# Mutating a nanobody against an actinomycete sugar hydrolase

A glutamate stood out on a surface loop of our target, a sugar hydrolase from Actinomycetes. In the starting model, it met both an arginine and a tyrosine of our nanobody binder. All structures and binding effects here were computed, with none measured in the laboratory.

The target sequence was: MLTSPARHVVAAALALASLGATSTPSAASHAQPRAVLAADGLPSAQDLLDAAQSCRRVSHGTFRASLPGHADVPVCRAGNAYVWRSSMSIDCDGRTAAQCSRSTDGDAFAPETAVDQSDGRPFNAATTPYVVLPRPDNPTWSYRDAGISPGDVAAVIYNGHVEYAVFADVGPRQQIGEASYATAAALGIDPDPSNGGTRGDVTYVLFPHTRPNPVESHYQAVQRGRAAAALLVSR

The starting nanobody was: EVQLVESGGGLVQPGGSLTLSCAASGFTFSITRMAWYRQAPGKKRELVAYITSGGITDYMKSVKGRFTISRDNAKNSVYLQMNSLRAEDTAVYYCAAKRPLDPDSYWGQGTLVTVSS

Backbone model:
Amino acid sequence: MLTSPARHVVAAALALASLGATSTPSAASHAQPRAVLAADGLPSAQDLLDAAQSCRRVSHGTFRASLPGHADVPVCRAGNAYVWRSSMSIDCDGRTAAQCSRSTDGDAFAPETAVDQSDGRPFNAATTPYVVLPRPDNPTWSYRDAGISPGDVAAVIYNGHVEYAVFADVGPRQQIGEASYATAAALGIDPDPSNGGTRGDVTYVLFPHTRPNPVESHYQAVQRGRAAAALLVSR
Amino acid sequence: EVQLVESGGGLVQPGGSLTLSCAASGFTFSITRMAWYRQAPGKKRELVAYITSGGITDYMKSVKGRFTISRDNAKNSVYLQMNSLRAEDTAVYYCAAKRPLDPDSYWGQGTLVTVSS
């Protein structure tokens, strides 16, 4: 009996789509490549987007995707999950790395994350996927009031890809749509902290009570995130 | 109320040494990550070193090998031993605390270190 869920998930991979569908490639090919990358019985990017459509607004107003920017991002609820659709701005805060340092990020680099790893050190933005939530003392939507705890896992969906990322940092009161260098890189978004990111079409699905143990374990973030995503999809 | 009180700053010649101390109260010190930051005139505040509750340390590149952070949980205190001081180490040094799962950081008032001939 398998005790390594990640091997099954990874090994079941991304089963190739049979490309014999040359006669109808237009619509199916857009959906199928993204679905195949995530498909082996696991929630696909499209499954998550579909499940997130049944989403009731819970924020009092809207956040900005970037600063400066328009305040047009509400937070809504789908099942037990919280959902927003925004840009991705790159957060490179935490431990110094080749990709995330004062050398690469200048004065914008902060050597801390709001949530520490289990060993007490800050997260490493270059290697650990994480998402950023607004300071909870904002008037629009508070992760504390929502029952979200530090380390809870989000599915981050972009261009047919899904990455699982822990809540590890807190950003401005007015902004939602930041994620670590590693999150962006995993989704094929330019991860450069100064010039990277993307202007829209990123869906974030945050699952309460999914904190990995240890919190910095990406393997466990994926396992717990996928389990929560499967529950959301099957509702 | 969280309180952090730094001491031990002063004027020292290049190549000299100082020990900074920070006395902490108002929180459970033994489970808290402690840090030293510094801010030189006209520059942003920067992390110098931290020490976790379990004793893991890290240092900014320019001070590694010259500075040593340590803690004494019985005295609720954190220390920065600064050796081989250089003019560029001149700054106000701040003690900081980061409590587990608390996104806020807490700061002391700072102590001035001046390295000059």
């Amino acid at each position: 009996m398998l005790t390594s869920p990640a091997r099954h998930v990874v090994a079941a991979a991304l089963a190739l789509a049979s490309l014999g569908a040359t006669s109808t490639p237009s619509a199916a090919s857009h959906a199928q490549p993204r679905a195949v990358l995530a498909a082996d019985g696991l929630p696909s990017a499209q499954d998550l987007l579909d499940a997130a459509q049944s989403c009731r607004r819970v924020s009092h107003g809207t956040f900005r995707a970037s600063l400066p920017g328009h305040a047009d991002v509400p937070v809504c609820r789908a099942g037990n999950a919280y959902v927003w659709r925004s840009s991705m701005s790159i957060d490179c805060d935490g431990r110094t790395a080749a990709q995330c340092s004062r050398s690469t990020d200048g004065d914008a680099f902060a050597p801390e994350t709001a949530v520490d790893q289990s060993d007490g050190r800050p997260f490493n933005a270059a290697t650990t996927p994480y998402v950023v939530l607004p300071r909870p003392d904002n008037p629009t939507w508070s992760y504390r009031d929502a029952g979200i705890s530090p380390g809870d896992v989000a599915a981050v969906i972009y261009n047919g890809h899904v990455e699982y990322a822990v809540f590890a940092d807190v950003g401005p009161r007015q902004q939602i749509g930041e994620a670590s260098y590693a999150t962006a890189a995993a989704l094929g978004i330019d991860p450069d902290p100064s010039n990277g990111g993307t202007r829209g079409d990123v869906t974030y699905v945050l699952f309460p009570h999914t904190r990995p143990n240890p919190v910095e374990s990406h393997y466990q973030a994926v396992q717990r995130g996928r389990a929560a995503a499967a529950l959301l999809v099957s509702r | 109320e969280v309180q952090l009180v730094e001491s031990g700053g002063g004027l020292v010649q290049p190549g000299g040494s100082l020990t900074l101390s920070c006395a902490a109260s108002g929180f459970t010190f033994s489970i808290t990550r402690m840090a030293w930051y510094r801010q030189a005139p006209g520059k942003k505040r920067e992390l110098v070193a931290y020490i976790t509750s379990g004793g893991i340390t890290d240092y900014m590149k320019s001070v590694k090998g010259r500075f040593t952070i340590s803690r004494d949980n019985a005295k609720n205190s954190v220390y920065l031993q600064m050796n081989s001081l250089r003019a560029e180490d001149t700054a106000v040094y701040y003690c900081a605390a980061k409590r587990p799962l608390d996104p806020d950081s807490y700061w002391g008032q700072g102590t001035l270190v001046t390295v000059s001939s």

Residues were numbered sequentially along each chain, without an antibody numbering scheme, which made that glutamate E112. The binder approached the site with its framework and its variable loops, CDR1, CDR2 and CDR3. Each mutant was built on the current lead, the best design up to that point, and compared with it.

## Y50G

We began in CDR2, where binder Y50 rested against target R121 and P122, and the mutation replaced it with glycine. The predicted effect was strongly negative, so the starting design remained the current lead.

The mutant could not be placed reliably on the target, leaving no new contacts to inspect. A tyrosine ring offers a broad face to an arginine or a proline, and glycine presumably left that surface uncovered.

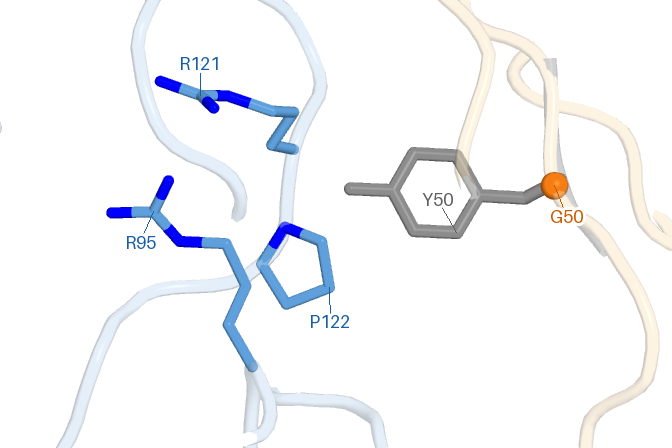
Y50G is laid onto the earlier design's pose, with the old side chain in gray, the new residue in orange and target R95, R121 and P122 in blue. These views use one predicted model apiece and draw its polar contacts as dashes; the description keeps to bonds found in a majority of the models.

## T52N

Binder T52, also in CDR2, lay against target G120 and was changed to asparagine. Predicted binding was sharply reduced, and threonine stayed.

No trustworthy arrangement of the complex emerged. Because glycine has no side chain, its partner can sit very close to the backbone. Compact, branched threonine may have suited that close fit better than a longer, more polar amide.

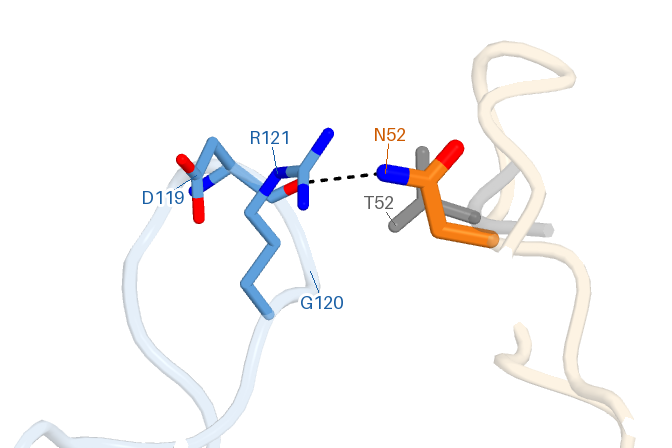
T52N is shown with target D119, G120 and R121.

## T52K

The same threonine beside target G120 was then exchanged for lysine. The modelled interaction got much weaker, and the mutation was dropped.

The binding geometry was again uncertain. You might expect a positive charge to help near target D119, but target R121 was also close. Taken with asparagine, this result suggested that longer side chains fitted poorly here, charged or not.

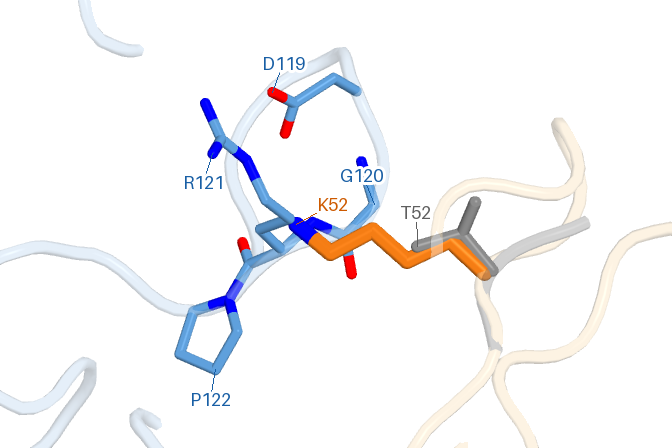
T52K is laid onto the earlier design's pose beside target D119, G120, R121 and P122.

## Y50V

Here valine replaced binder Y50, the ring lying against target R121 and P122. This was predicted to impair binding severely, and the current lead kept its tyrosine.

Without a dependable structure, we could only infer why. Valine is hydrophobic but short, so, like glycine, it probably lacked the reach and flat surface to cover those residues.

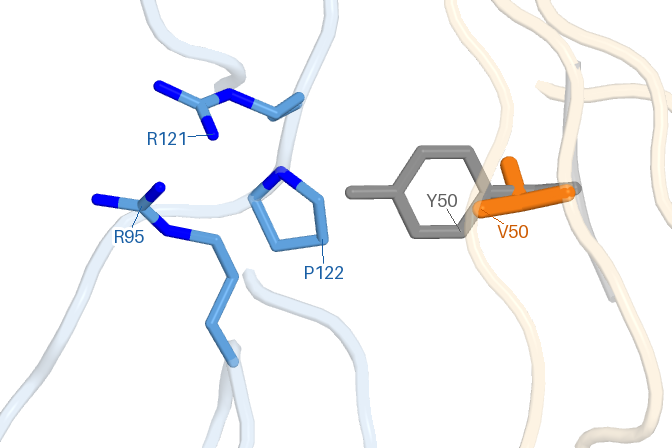
Y50V is overlaid on the earlier design's pose with target R95, R121 and P122.

## R33N

In CDR1, binder R33 formed salt bridges with target E112 and D116 and leaned on P122. Its mutation to asparagine was predicted to destabilize the complex greatly and was not carried forward.

The mutant's position on the target was unresolved. Asparagine is neutral and much shorter than arginine, so it likely could neither reach across this acidic patch nor complement its charge.

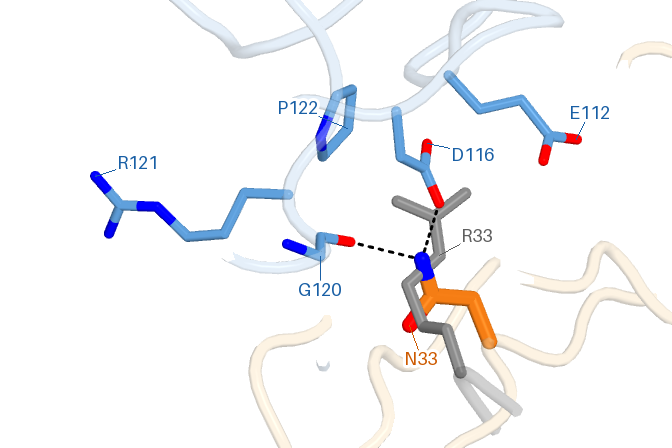
R33N is shown with target E112, D116, G120, R121 and P122.

## D102E

Binder D102, in CDR3, only grazed target A114. Glutamate preserved its charge and added a methylene group. Predicted binding was greatly improved, and this mutant became the current lead.

E102 still only grazed A114. Nearby, binder K98 shifted its packing from target A114 to E112, a suitable neighbor for a positive side chain. CDR3 may have settled more favorably, although the contacts at position 102 did not explain so large a gain.

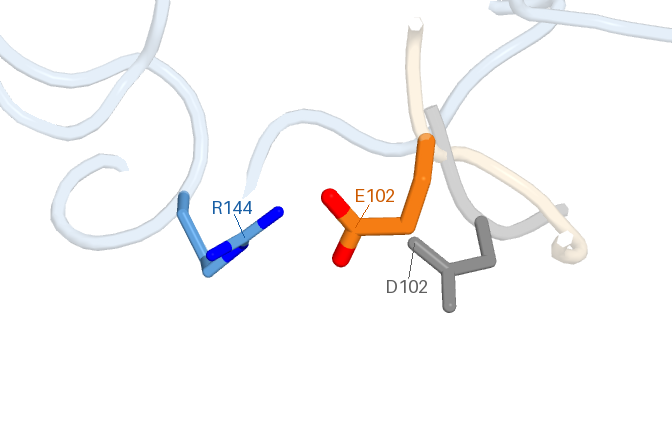
D102E is shown with target R144.

## R33G

In the new lead, binder R33 paired with target E112 and D116, touched P122 and hydrogen-bonded to the backbone of G120. With glycine in its place, the modelled interaction got far weaker, so arginine was retained.

No reliable complex was obtained. As with asparagine, the simplest reading was that the target's acidic residues had lost their long, positively charged partner.

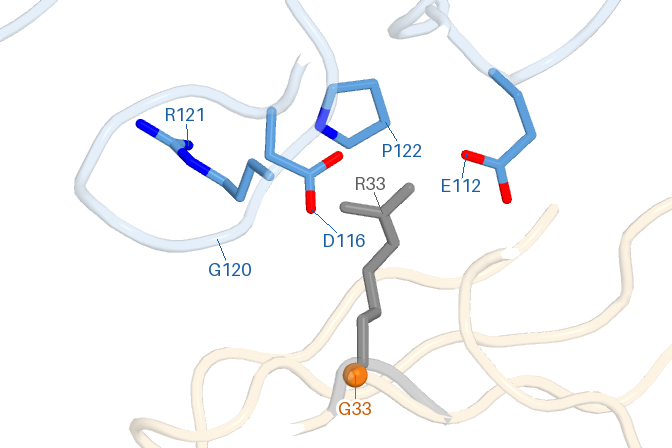
R33G is laid onto the earlier design's pose among target E112, D116, G120, R121 and P122.

## I56S

Binder I56, in CDR2, nestled against target D119 and R121, and was mutated to serine. The predicted effect was negative and large, leaving the current lead in place.

The model was too uncertain to assign new contacts. Even charged residues have carbon stretches that a hydrophobic neighbor can cover, and small, polar serine probably could not do that job as isoleucine had.

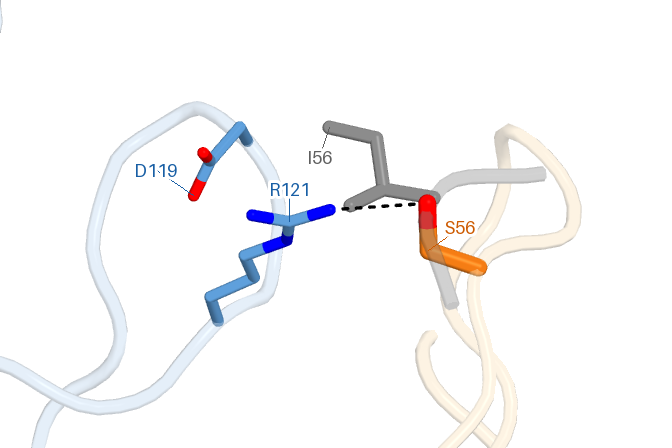
I56S appears beside target D119 and R121.

## R99V alongside E102

Binder R99, in CDR3, had no persistent contact with the target. Valine removed its charge and shortened the side chain. This was predicted to impair binding, and the mutant was set aside.

V99 made no lasting contact either. Elsewhere, binder K98 regained its packing against target A114, and binder D104 recovered a salt bridge with target R135 that the starting design had shown. These added contacts did not account for the decline.

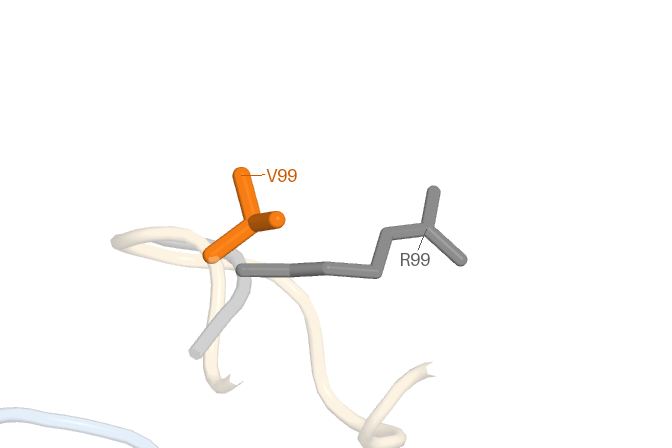
R99V is shown with no target residue close enough to be drawn.

## E102L

Binder E102, which just brushed target A114, was replaced by leucine, trading an acid for a hydrophobic side chain. The modelled interaction got stronger, and L102 passed into the current lead.

Leucine also made only glancing contact with A114, while binder D104 formed its salt bridge with target R135. Removing a neighboring negative charge may have helped D104 settle. However, that bridge had also appeared with R99V, so it was not a sufficient explanation.

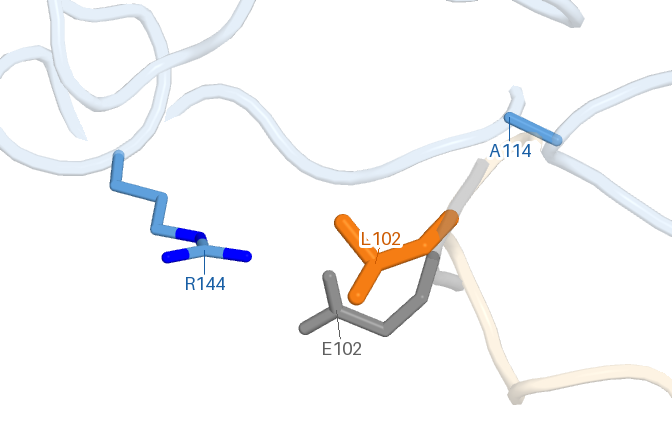
E102L is shown with target A114 and R144.

## R99V alongside L102

Binder R99 still lacked a stable partner on the target, and it was mutated to valine in the lead carrying L102. This time the mutation was predicted to stabilize the complex, and it joined the current lead.

V99 remained without a steady target contact, but binder P103 now rested on target A114. Notice that the two R99V experiments differed only at position 102. Perhaps arginine had balanced the charge of E102 within CDR3 and became dispensable beside leucine, though the interface contacts could not establish that.

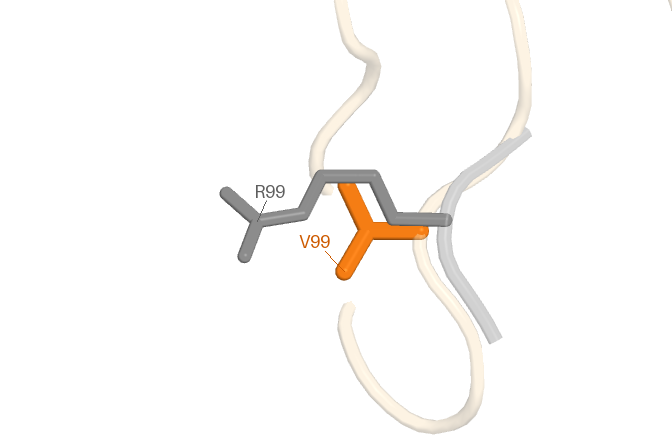
R99V is shown in close-up, with the target too distant for any residue to be drawn.

## T52N alongside V99 and L102

Binder T52 now touched both G120 and R121 of the target, and asparagine was tried in this new background. Predicted binding was heavily reduced, so threonine stayed.

Once more, the mutant had no credible placement. The changes in CDR3 had apparently not relaxed the preference for a compact side chain at this spot in CDR2.

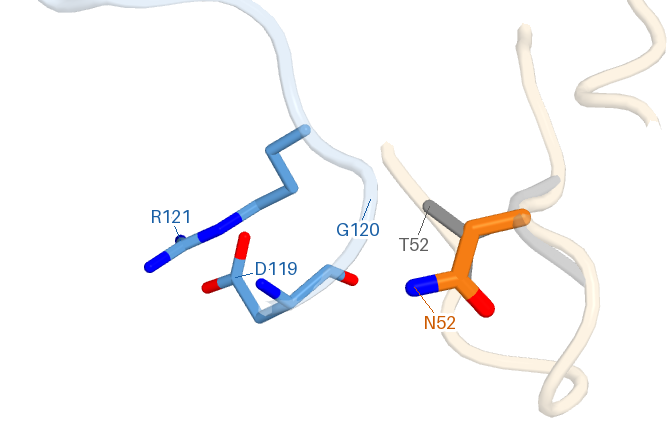
T52N is overlaid on the earlier design's pose near target D119, G120 and R121.

## P103I

Binder P103, in CDR3, sat against target A114 and the strand residue V170. Substituting isoleucine was predicted to destabilize the complex markedly, and the current lead kept proline.

I103 still touched V170 but traded A114 for target P136. Binder Y37 gained a hydrogen bond to target E112. Meanwhile, binder K98 lost its packing against E112 and its hydrogen bond to the backbone of target T113, and binder L101 came away from target P150. Proline restricts the backbone, so it probably held CDR3 in a shape that positioned these neighbors.

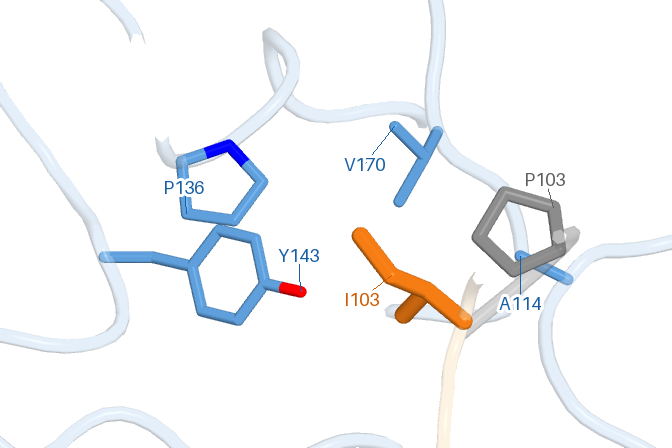
P103I is shown with the old binder laid onto the new pose, beside target A114, P136, Y143 and V170.

## L101V

Binder L101, in CDR3, contacted target P150 and was shortened to valine. Predicted binding was essentially unchanged, and the current lead retained leucine.

V101 still reached P150, and its backbone formed a hydrogen bond with that of target A114. The added bond brought no clear benefit, and either aliphatic side chain seemed adequate.

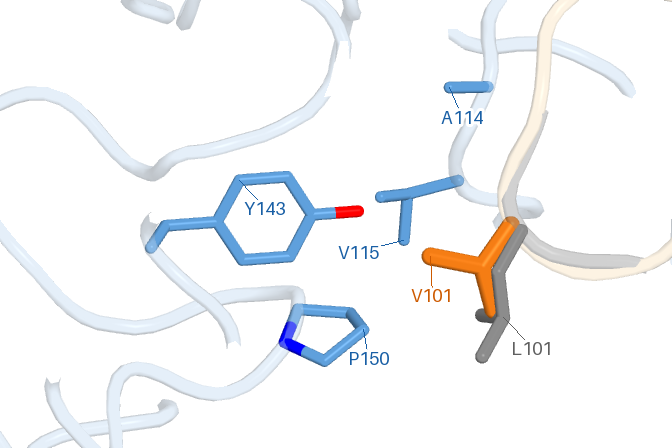
L101V is shown with target A114, V115, Y143 and P150.

## R99V and D102L together

The best design overall carried R99V and D102L, the latter reached by way of glutamate. Its predicted binding was greatly improved over the start, and its interface was modelled with confidence.

Its sequence was: EVQLVESGGGLVQPGGSLTLSCAASGFTFSITRMAWYRQAPGKKRELVAYITSGGITDYMKSVKGRFTISRDNAKNSVYLQMNSLRAEDTAVYYCAAKVPLLPDSYWGQGTLVTVSS

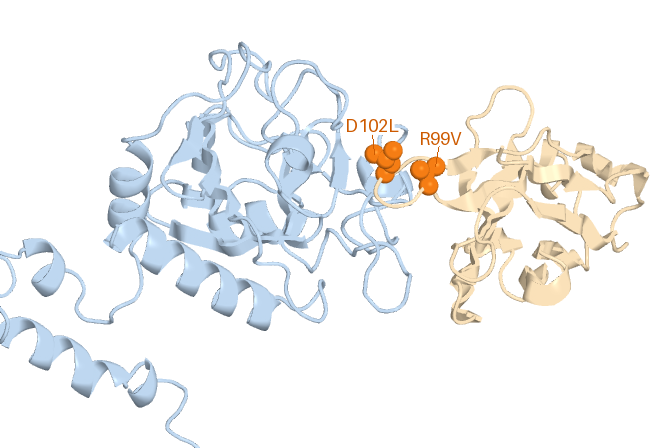
The whole final complex is shown with the target in pale blue, the binder in pale orange and the changed side chains, V99 and L102, as orange spheres.

So what did this target want from a binder? The predictions favored arginine at binder position 33, facing target E112 and D116. Along the target loop from D119 to P122, they favored aromatic Y50, compact T52 and hydrophobic I56. In CDR3, they favored rigid P103 against target A114 and V170, and accepted leucine or valine at 101 against target P150.

Other modelled contacts were never tested by mutation. Binder K98 engaged target E112, D116 and the backbone of T113 and A114, while binder D104 paired with target R135. In the framework, Y37 and L47 covered target P111, and K44 met target D107.

The predicted gains came from CDR3 positions with little or no target contact: leucine at 102, and valine at 99 once that leucine was present. The changes to avoid, according to the predictions, were removing the long, charged side chain at 33, shrinking 50 or 56, lengthening 52, and giving up the proline at 103.